Refining a nanobody against bacterial ribonuclease P protein

The target is the protein component of bacterial ribonuclease P.

Target sequence: MLVLSLEADSASSTVLLALPRNCRLLKPGDFRRVFSSGKRSADVYFTVLARNNGLGRARLGLAISKKRCRRAVDRNHLKRLIRESFRESQTLLSGMDIVVLNKRFIPETRNRRYFVSLSKHWRVLIEKCGQSSPF

Starting nanobody, numbered sequentially along its chain: DVQLVESGGGLVQAGGSLRLSCAASGFTLGDYDMYWGRQAPGKGREWVSGITRRGALTAYAKSVKGRFTISRDNAKNTLYLQMNNLKPEDTALYYCARSSPRRPNEFYWGQGTQVTVSS

Co-folded model of the target and the binder:
């Protein structure tokens, strides 16, 4: 029996939730291009913008506002949830630059609601941007 | 040895349905994002649909959205494509593909199963 596959699956899930630098939007110019020409999906929790990037991978930028979410612990929680959702969908988001903006924070929102919201936004933006062939 | 074996293709009239299967061996399907692609005679390989390893997200090419449904059964190590309302332009060799976790632009491909849609 292959014990490796059970332990690897559990360890892989935990470790793979980290988001490396080459999957982050870091340059102001990249943010500006998404804001100026991106396709949009929004709900009560988030506004999400995306554009095609011409790369072989997806990149994520976060614009989590203190004005809309005053406590740092809550902002860090949102950032972790967004990164987790992005990483789990990363292959299907390949070729897209994505920026997530928070809306006014709603206290006591369960994590599942955020995760459902983000998954819907990913689906909408794949459709609007027209996923580049991953082949 | 990594192996992907497609089945369920055939000849069907326009408007009909087919369900393709892709049996995986040599790896655990649930560890990988999976794809369907197709190739019509004299044309390049076209992406059709993709699904994440836990099934949380699916995506479709515009030409098949609303007609095709990708799914996976990780316990049976099998990927599926339900194709409804088939059109003559869907005629192609269909194959599944597994991404590589270390080299995500590299794919392992099956041999394919032929789908032919008559008008």
């Amino acid at each position: 029996m292959l014990v490796l596959s059970l332990e690897a699956d559990s360890a892989s899930s935990t470790v793979l939730l980290a988001l490396p630098r080459n999957c982050r939007l870091l340059k102001p110019g990249d943010f500006r291009r998404v804001f100026s020409s991106g396709k949009r999906s929004a709900d009560v929790y988030f506004t999400v913008l995306a554009r095609n990037n011409g790369l072989g991978r997806a990149r994520l930028g976060l614009a989590i506002s203190k004005k809309r979410c005053r406590r740092a612990v809550d902002r860090n929680h949102l950032k972790r949830l967004i990164r987790e959702s992005f990483r789990e969908s990363q292959t299907l988001l390949s070729g897209m630059d994505i920026v997530v903006l928070n809306k006014r924070f709603i206290p006591e929102t369960r994590n599942r609601r955020y995760f459902v919201s983000l998954s819907k936004h990913w689906r909408v933006l794949i459709e609007k941007c027209g996923q580049s062939s991953p082949f | 040895d990594v192996q992907l074996v497609e089945s369920g293709g055939g000849l069907v009239q326009a408007g009909g349905s087919l369900r393709l299967s892709c049996a995986a061996s040599g790896f655990t399907l649930g560890d990988y994002d999976m794809y369907w692609g197709r190739q019509a005679p004299g044309k390049g390989r076209e992406w059709v649909s993709g699904i994440t390893r836990r099934g949380a997200l699916t995506a479709y090419a515009k030409s098949v959205k609303g007609r095709f449904t990708i799914s996976r059964d990780n316990a049976k190590n099998t990927l599926y494509l339900q194709m409804n309302n088939l059109k003559p332009e869907d005629t192609a060799l269909y194959y599944c593909a597994r991404s590589s976790p270390r080299r995500p632009n590299e794919f392992y491909w099956g041999q394919g199963t032929q789908v032919t849609v008559s008008s």

Every structure here is a computed prediction, and every outcome comes from scoring a modelled interface rather than from measurement.

The first variant is L57W/F107Y. In the starting nanobody, L57 in CDR2 rests against the target's helical residues S89, L92, W122, R123 and I126, while F107 in CDR3 lies on target loop residues P134 and F135. Predicted affinity falls sharply. The variant cannot be placed reliably, so its contacts are unknown. Tryptophan may be too bulky for the leucine's site, although the tyrosine could share the blame.

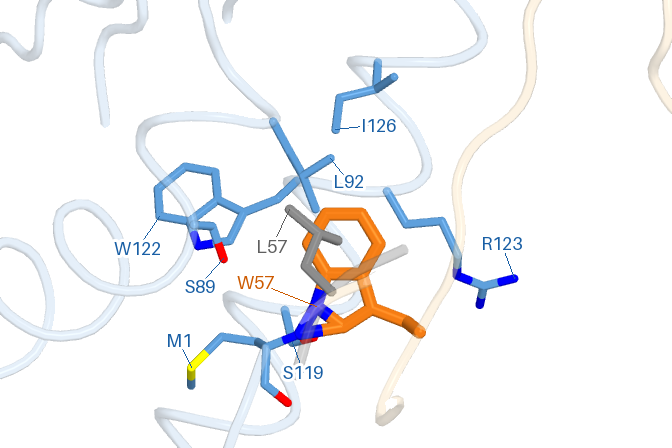
Close-up of L57W, with the old side chain in gray, the new one in orange, and target residues including L92, W122, R123 and I126 in blue. Each close-up shows one of several predicted models, with close polar atoms joined by dashes; the text follows the consensus of the predictions, so the two can differ.

T52V/L57W pairs the same tryptophan with a replacement of CDR2 residue T52, which touches target L92. This variant is inferior to the starting design by the score. No dependable binding mode emerges. Valine is about the size of threonine, so suspicion leans toward the tryptophan.

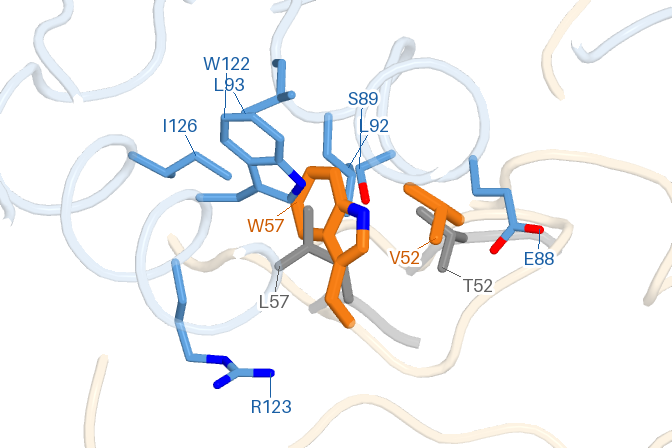
T52V/L57W laid onto the earlier design's pose, near target E88, L92, W122 and I126.

L29F/F107W changes L29 in CDR1, which has no lasting target contact, and enlarges the ring lying on target P134 and F135. The pair is predicted to be tolerated, with essentially no change, and the starting design remains the current lead. F29 stays out of contact. W107 keeps both packing partners and adds a hydrogen bond to the P134 backbone, while nanobody A97 now meets F135. This site appears to have room for a larger aromatic, but extra contacts need not bring a net gain.

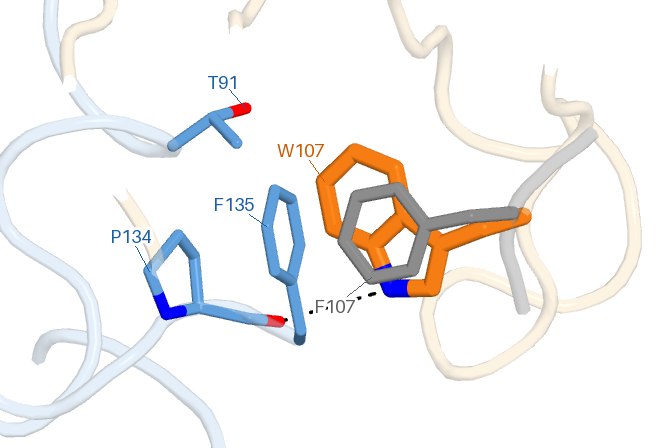
F107W beside target T91, P134 and F135.

R53K/L57W alters CDR2 residue R53, which has no stable partner in the current lead, along with the leucine against the target's helices. The combination is predicted to be harmful, and its placement is uncertain. L57W has now fared poorly with three different companions, which suggests that it fits badly, although it is never tested alone.

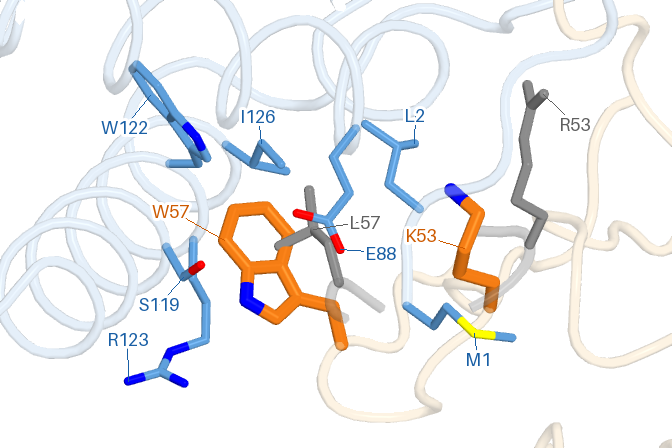
R53K/L57W with target residues including E88, W122, R123 and I126.

In R54P/A59K, both replacements lie in CDR2, where R54 forms a salt bridge with target E88 and A59 touches target I126. Predicted affinity falls steeply, and there is no trustworthy model of the complex. Proline removes the charge and may distort the loop, while lysine brings a long, charged side chain to a hydrophobic spot. Either could be responsible.

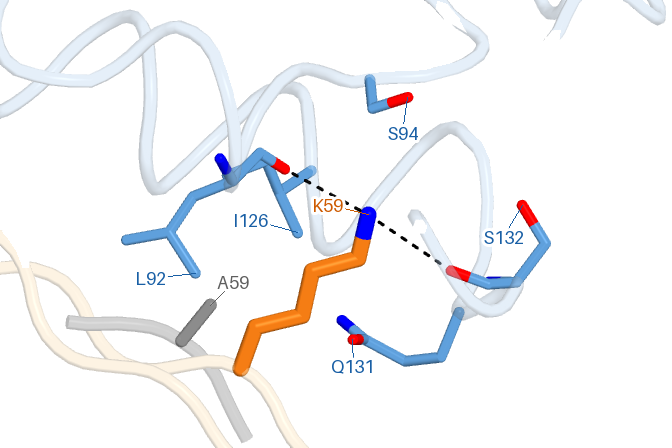
A59K near target L92, I126 and Q131.

T28N/D33N changes CDR1. T28 makes no consistent contact, whereas D33 leans on target T91 and hydrogen-bonds to it. Predicted affinity rises, and this variant becomes the current lead. N28 remains off the interface, but N33 bonds to the backbone of target E88. The nanobody shifts, so that its A59 gains contact with target L92 as its T52 loses it. Removing a negative charge near the acidic E88 plausibly helps, though the two replacements are not tested separately.

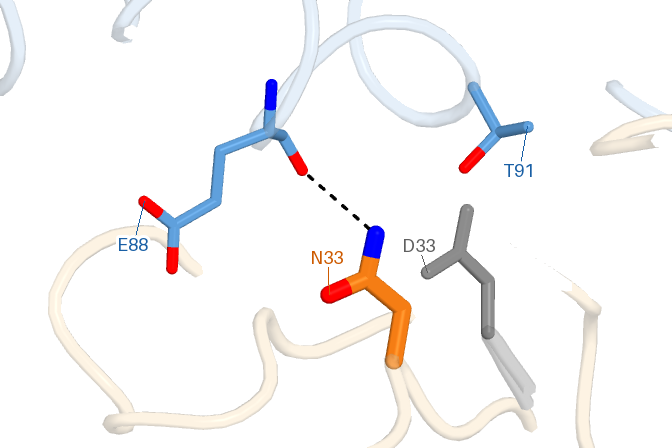
D33N with target E88 and T91.

A59F replaces the small CDR2 residue that now touches both L92 and I126 of the target. It is predicted to be severely damaging. The complex is too uncertain to show new contacts, but a phenyl ring probably overfills a space suited to a methyl group. That reading also fits the earlier variant with lysine here.

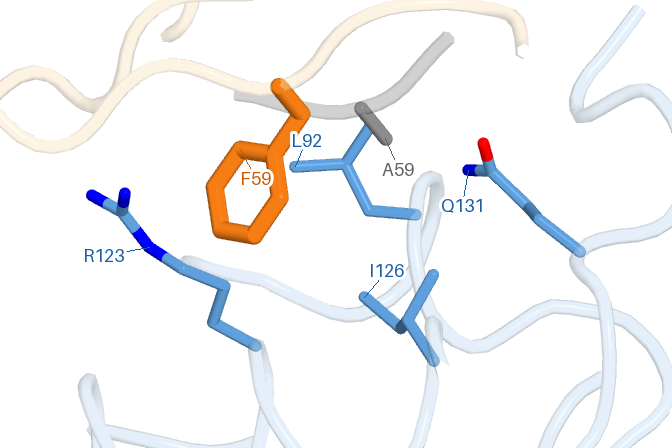
A59F among target L92, R123, I126 and Q131.

L29I/E106D makes conservative replacements in CDR1 and CDR3, at positions without a regular target partner. Predicted affinity rises sharply, and both are carried forward. Neither new residue engages the target, but the nanobody repositions and its P104 settles against target Q90. An indirect effect on loop shape is possible, though the contacts do not explain so large a gain or show which replacement supplies it.

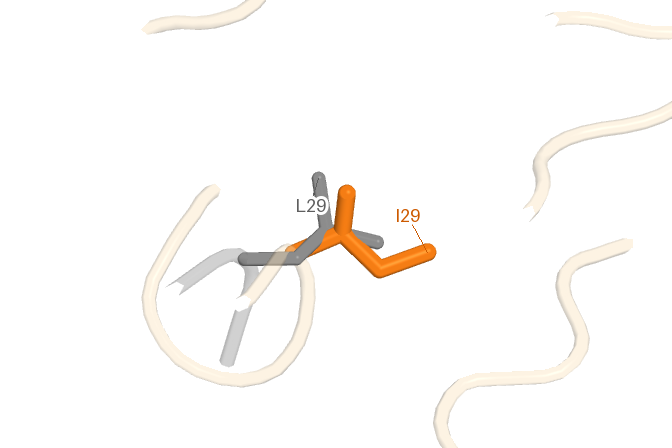
L29I, with no target residue close enough to be drawn.

R53P/R54Y returns to CDR2. In the current lead it is R53 that forms the salt bridge with target E88, while R54 is free. The variant is far inferior by the score. Neither new residue holds on to the target. The hydrogen bonds from N33 to target E88 and from the A56 backbone to target R123 disappear, as does the contact of L57 with target I126. Losing the charge pair and constraining the loop may together unsettle the neighboring interface.

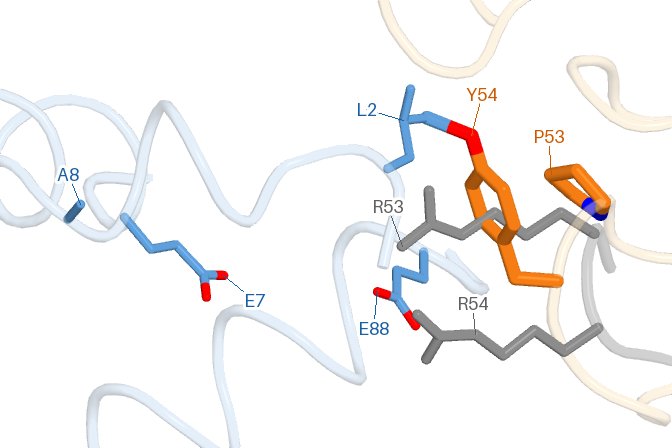
R53P/R54Y with target L2, E7, A8 and E88.

T52V/A56E changes two other CDR2 residues: T52, which is back against target L92 in the current lead, and A56, whose backbone bonds to target R123. The pair is predicted to be very harmful. V52 preserves the L92 contact and nanobody R54 gains a salt bridge with target E88, but E56 loses the link to R123. Glutamate might seem a natural partner for that arginine, yet no such pairing forms. The lost backbone bond is a likely cause, although valine, present in two inferior variants, is not cleared.

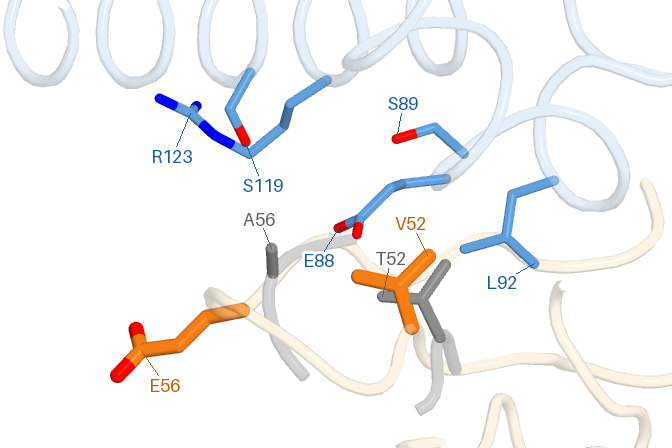
T52V/A56E near target E88, L92 and R123.

M34L replaces a CDR1 methionine that has no persistent contact with the target. It is predicted to be advantageous and joins the current lead. L34 is likewise out of contact, but nanobody R54 now forms a salt bridge with target E88, and P101 in CDR3 rests against the same glutamate. This position usually points into a nanobody's core, so leucine may help by adjusting how the loops sit.

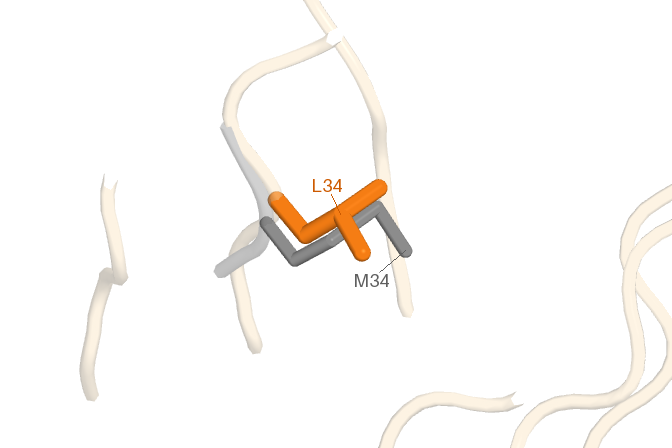
M34L, with no target residue near enough to show.

Y35W/L57H involves two well-connected residues. Y35 in CDR1 hydrogen-bonds to target T91 and lies against T91, L92 and F135, while L57 contacts target L92, W122, R123 and I126. Predicted affinity falls a long way, and no reliable arrangement is found. Tryptophan adds bulk and lacks the tyrosine hydroxyl, and histidine offers a polar ring where leucine offered an aliphatic surface. Both may contribute.

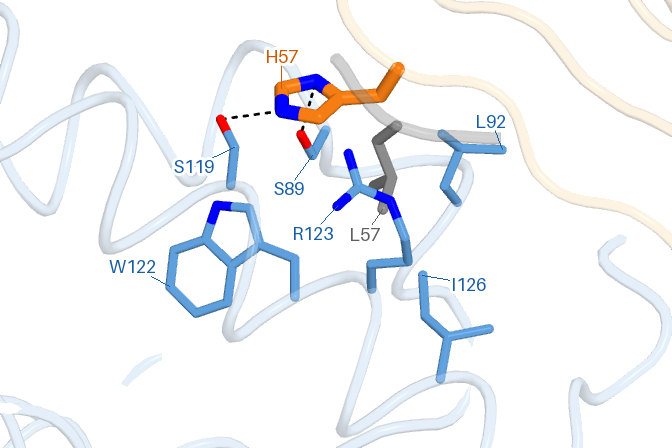
L57H with target residues including L92, W122, R123 and I126.

P101A/P104R replaces the CDR3 prolines that touch target E88 and Q90, respectively. By the score, the result is greatly inferior. The nanobody moves, leaving A101 only grazing target R87 and R104 just brushing target P20. The prolines probably provide rigidity as well as packing, though their separate roles are unresolved.

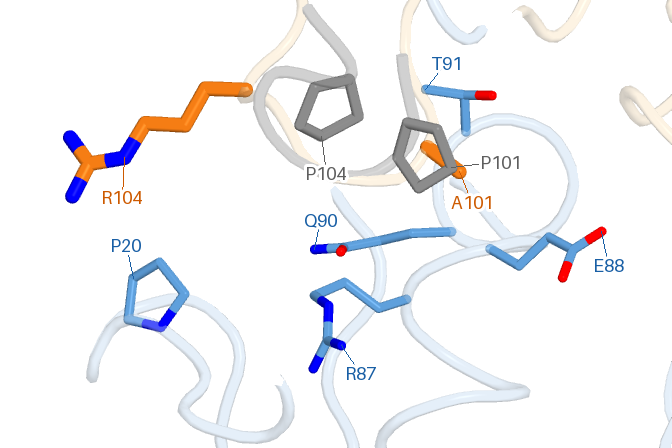
P101A/P104R with target P20, R87, E88, Q90 and T91.

I51L/F107M changes I51 in CDR2, which scarcely reaches target L92, and the ring over target P134 and F135. The variant is predicted to be highly damaging. L51 has no stable contact, and M107 retains only F135. As the nanobody shifts, its R45 reaches F135, but its A56 and L57 lose their links to target R123 and I126, respectively. Since the variant with tryptophan at 107 is tolerated, losing the aromatic ring is a plausible cause, though I51L may also disturb CDR2.

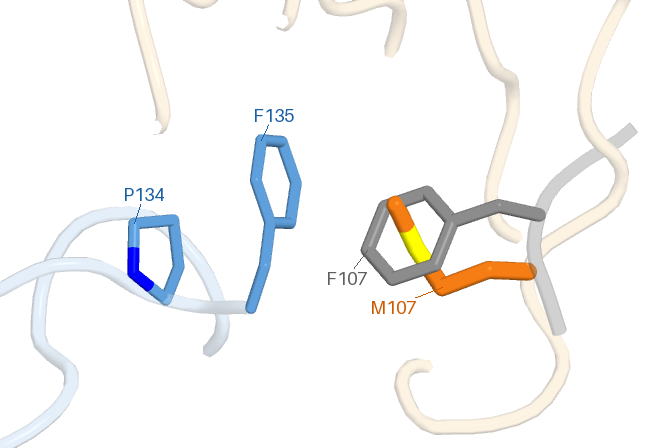
F107M beside target P134 and F135.

R53G removes the CDR2 side chain that both lies along target E88 and forms a salt bridge with it. Predicted affinity falls heavily. G53 makes only a glancing contact with E88, and new packing by nanobody T52 and R54 on E88, and by L57 on target S89, does not compensate. This single replacement shows that the arginine matters in the model, probably through its salt bridge, although glycine may also loosen the loop.

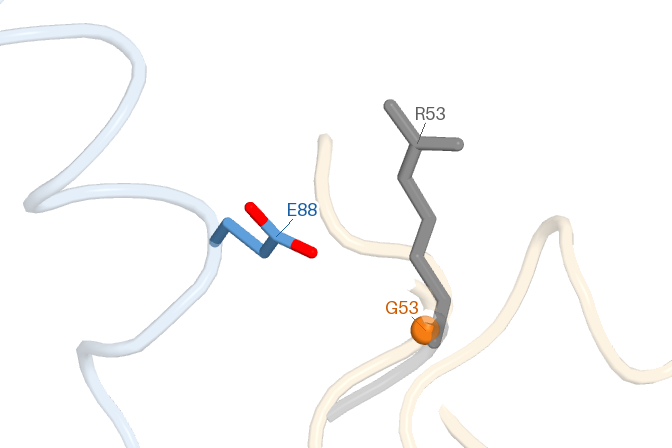
R53G next to target E88.

The best design overall carries T28N/L29I/D33N/M34L/E106D. Its predicted affinity is far above that of the starting nanobody, and its interface is modelled with confidence.

Final sequence: DVQLVESGGGLVQAGGSLRLSCAASGFNIGDYNLYWGRQAPGKGREWVSGITRRGALTAYAKSVKGRFTISRDNAKNTLYLQMNNLKPEDTALYYCARSSPRRPNDFYWGQGTQVTVSS

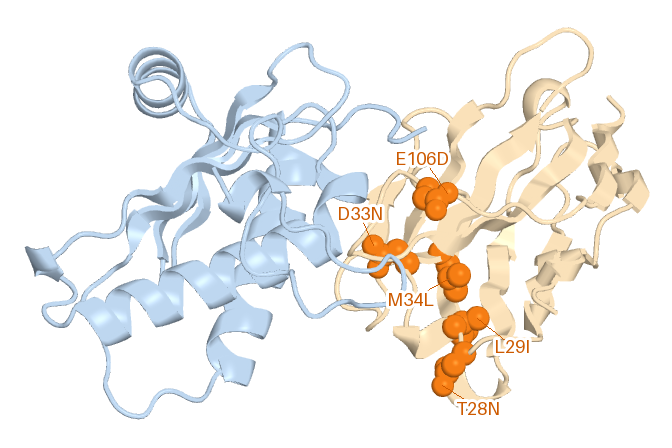
The whole final complex, with the target in pale blue, the nanobody in pale orange and the side chains that differ from the start as orange spheres.

The predictions favor a binder that surrounds target E88 with positive and neutral partners: arginines at 53 and 54 for salt bridges, asparagine at 33 for a bond to its backbone, and proline at 101 for packing. Along CDR3, P104 meets target Q90, and R102 reaches target S12 and L16. Against the helical patch of target L92, W122, R123 and I126, they favor modestly sized residues, namely threonine at 52, leucine at 57 and alanines at 56 and 59, with framework K65 pairing with target E127 nearby. The target loop ending in P134 and F135 is best matched by aromatics: Y35, which also bonds to target T91, framework W47 and W109, and phenylalanine or possibly tryptophan at 107.

The predictions disfavor variants with rings at 57, large side chains at 59, glutamate at 56, or loss of R53, the CDR3 prolines or the ring at 107, though only A59F and R53G are isolated as harmful. They also favor some conservative replacements away from the interface, since four of the five retained make no lasting contact with the target.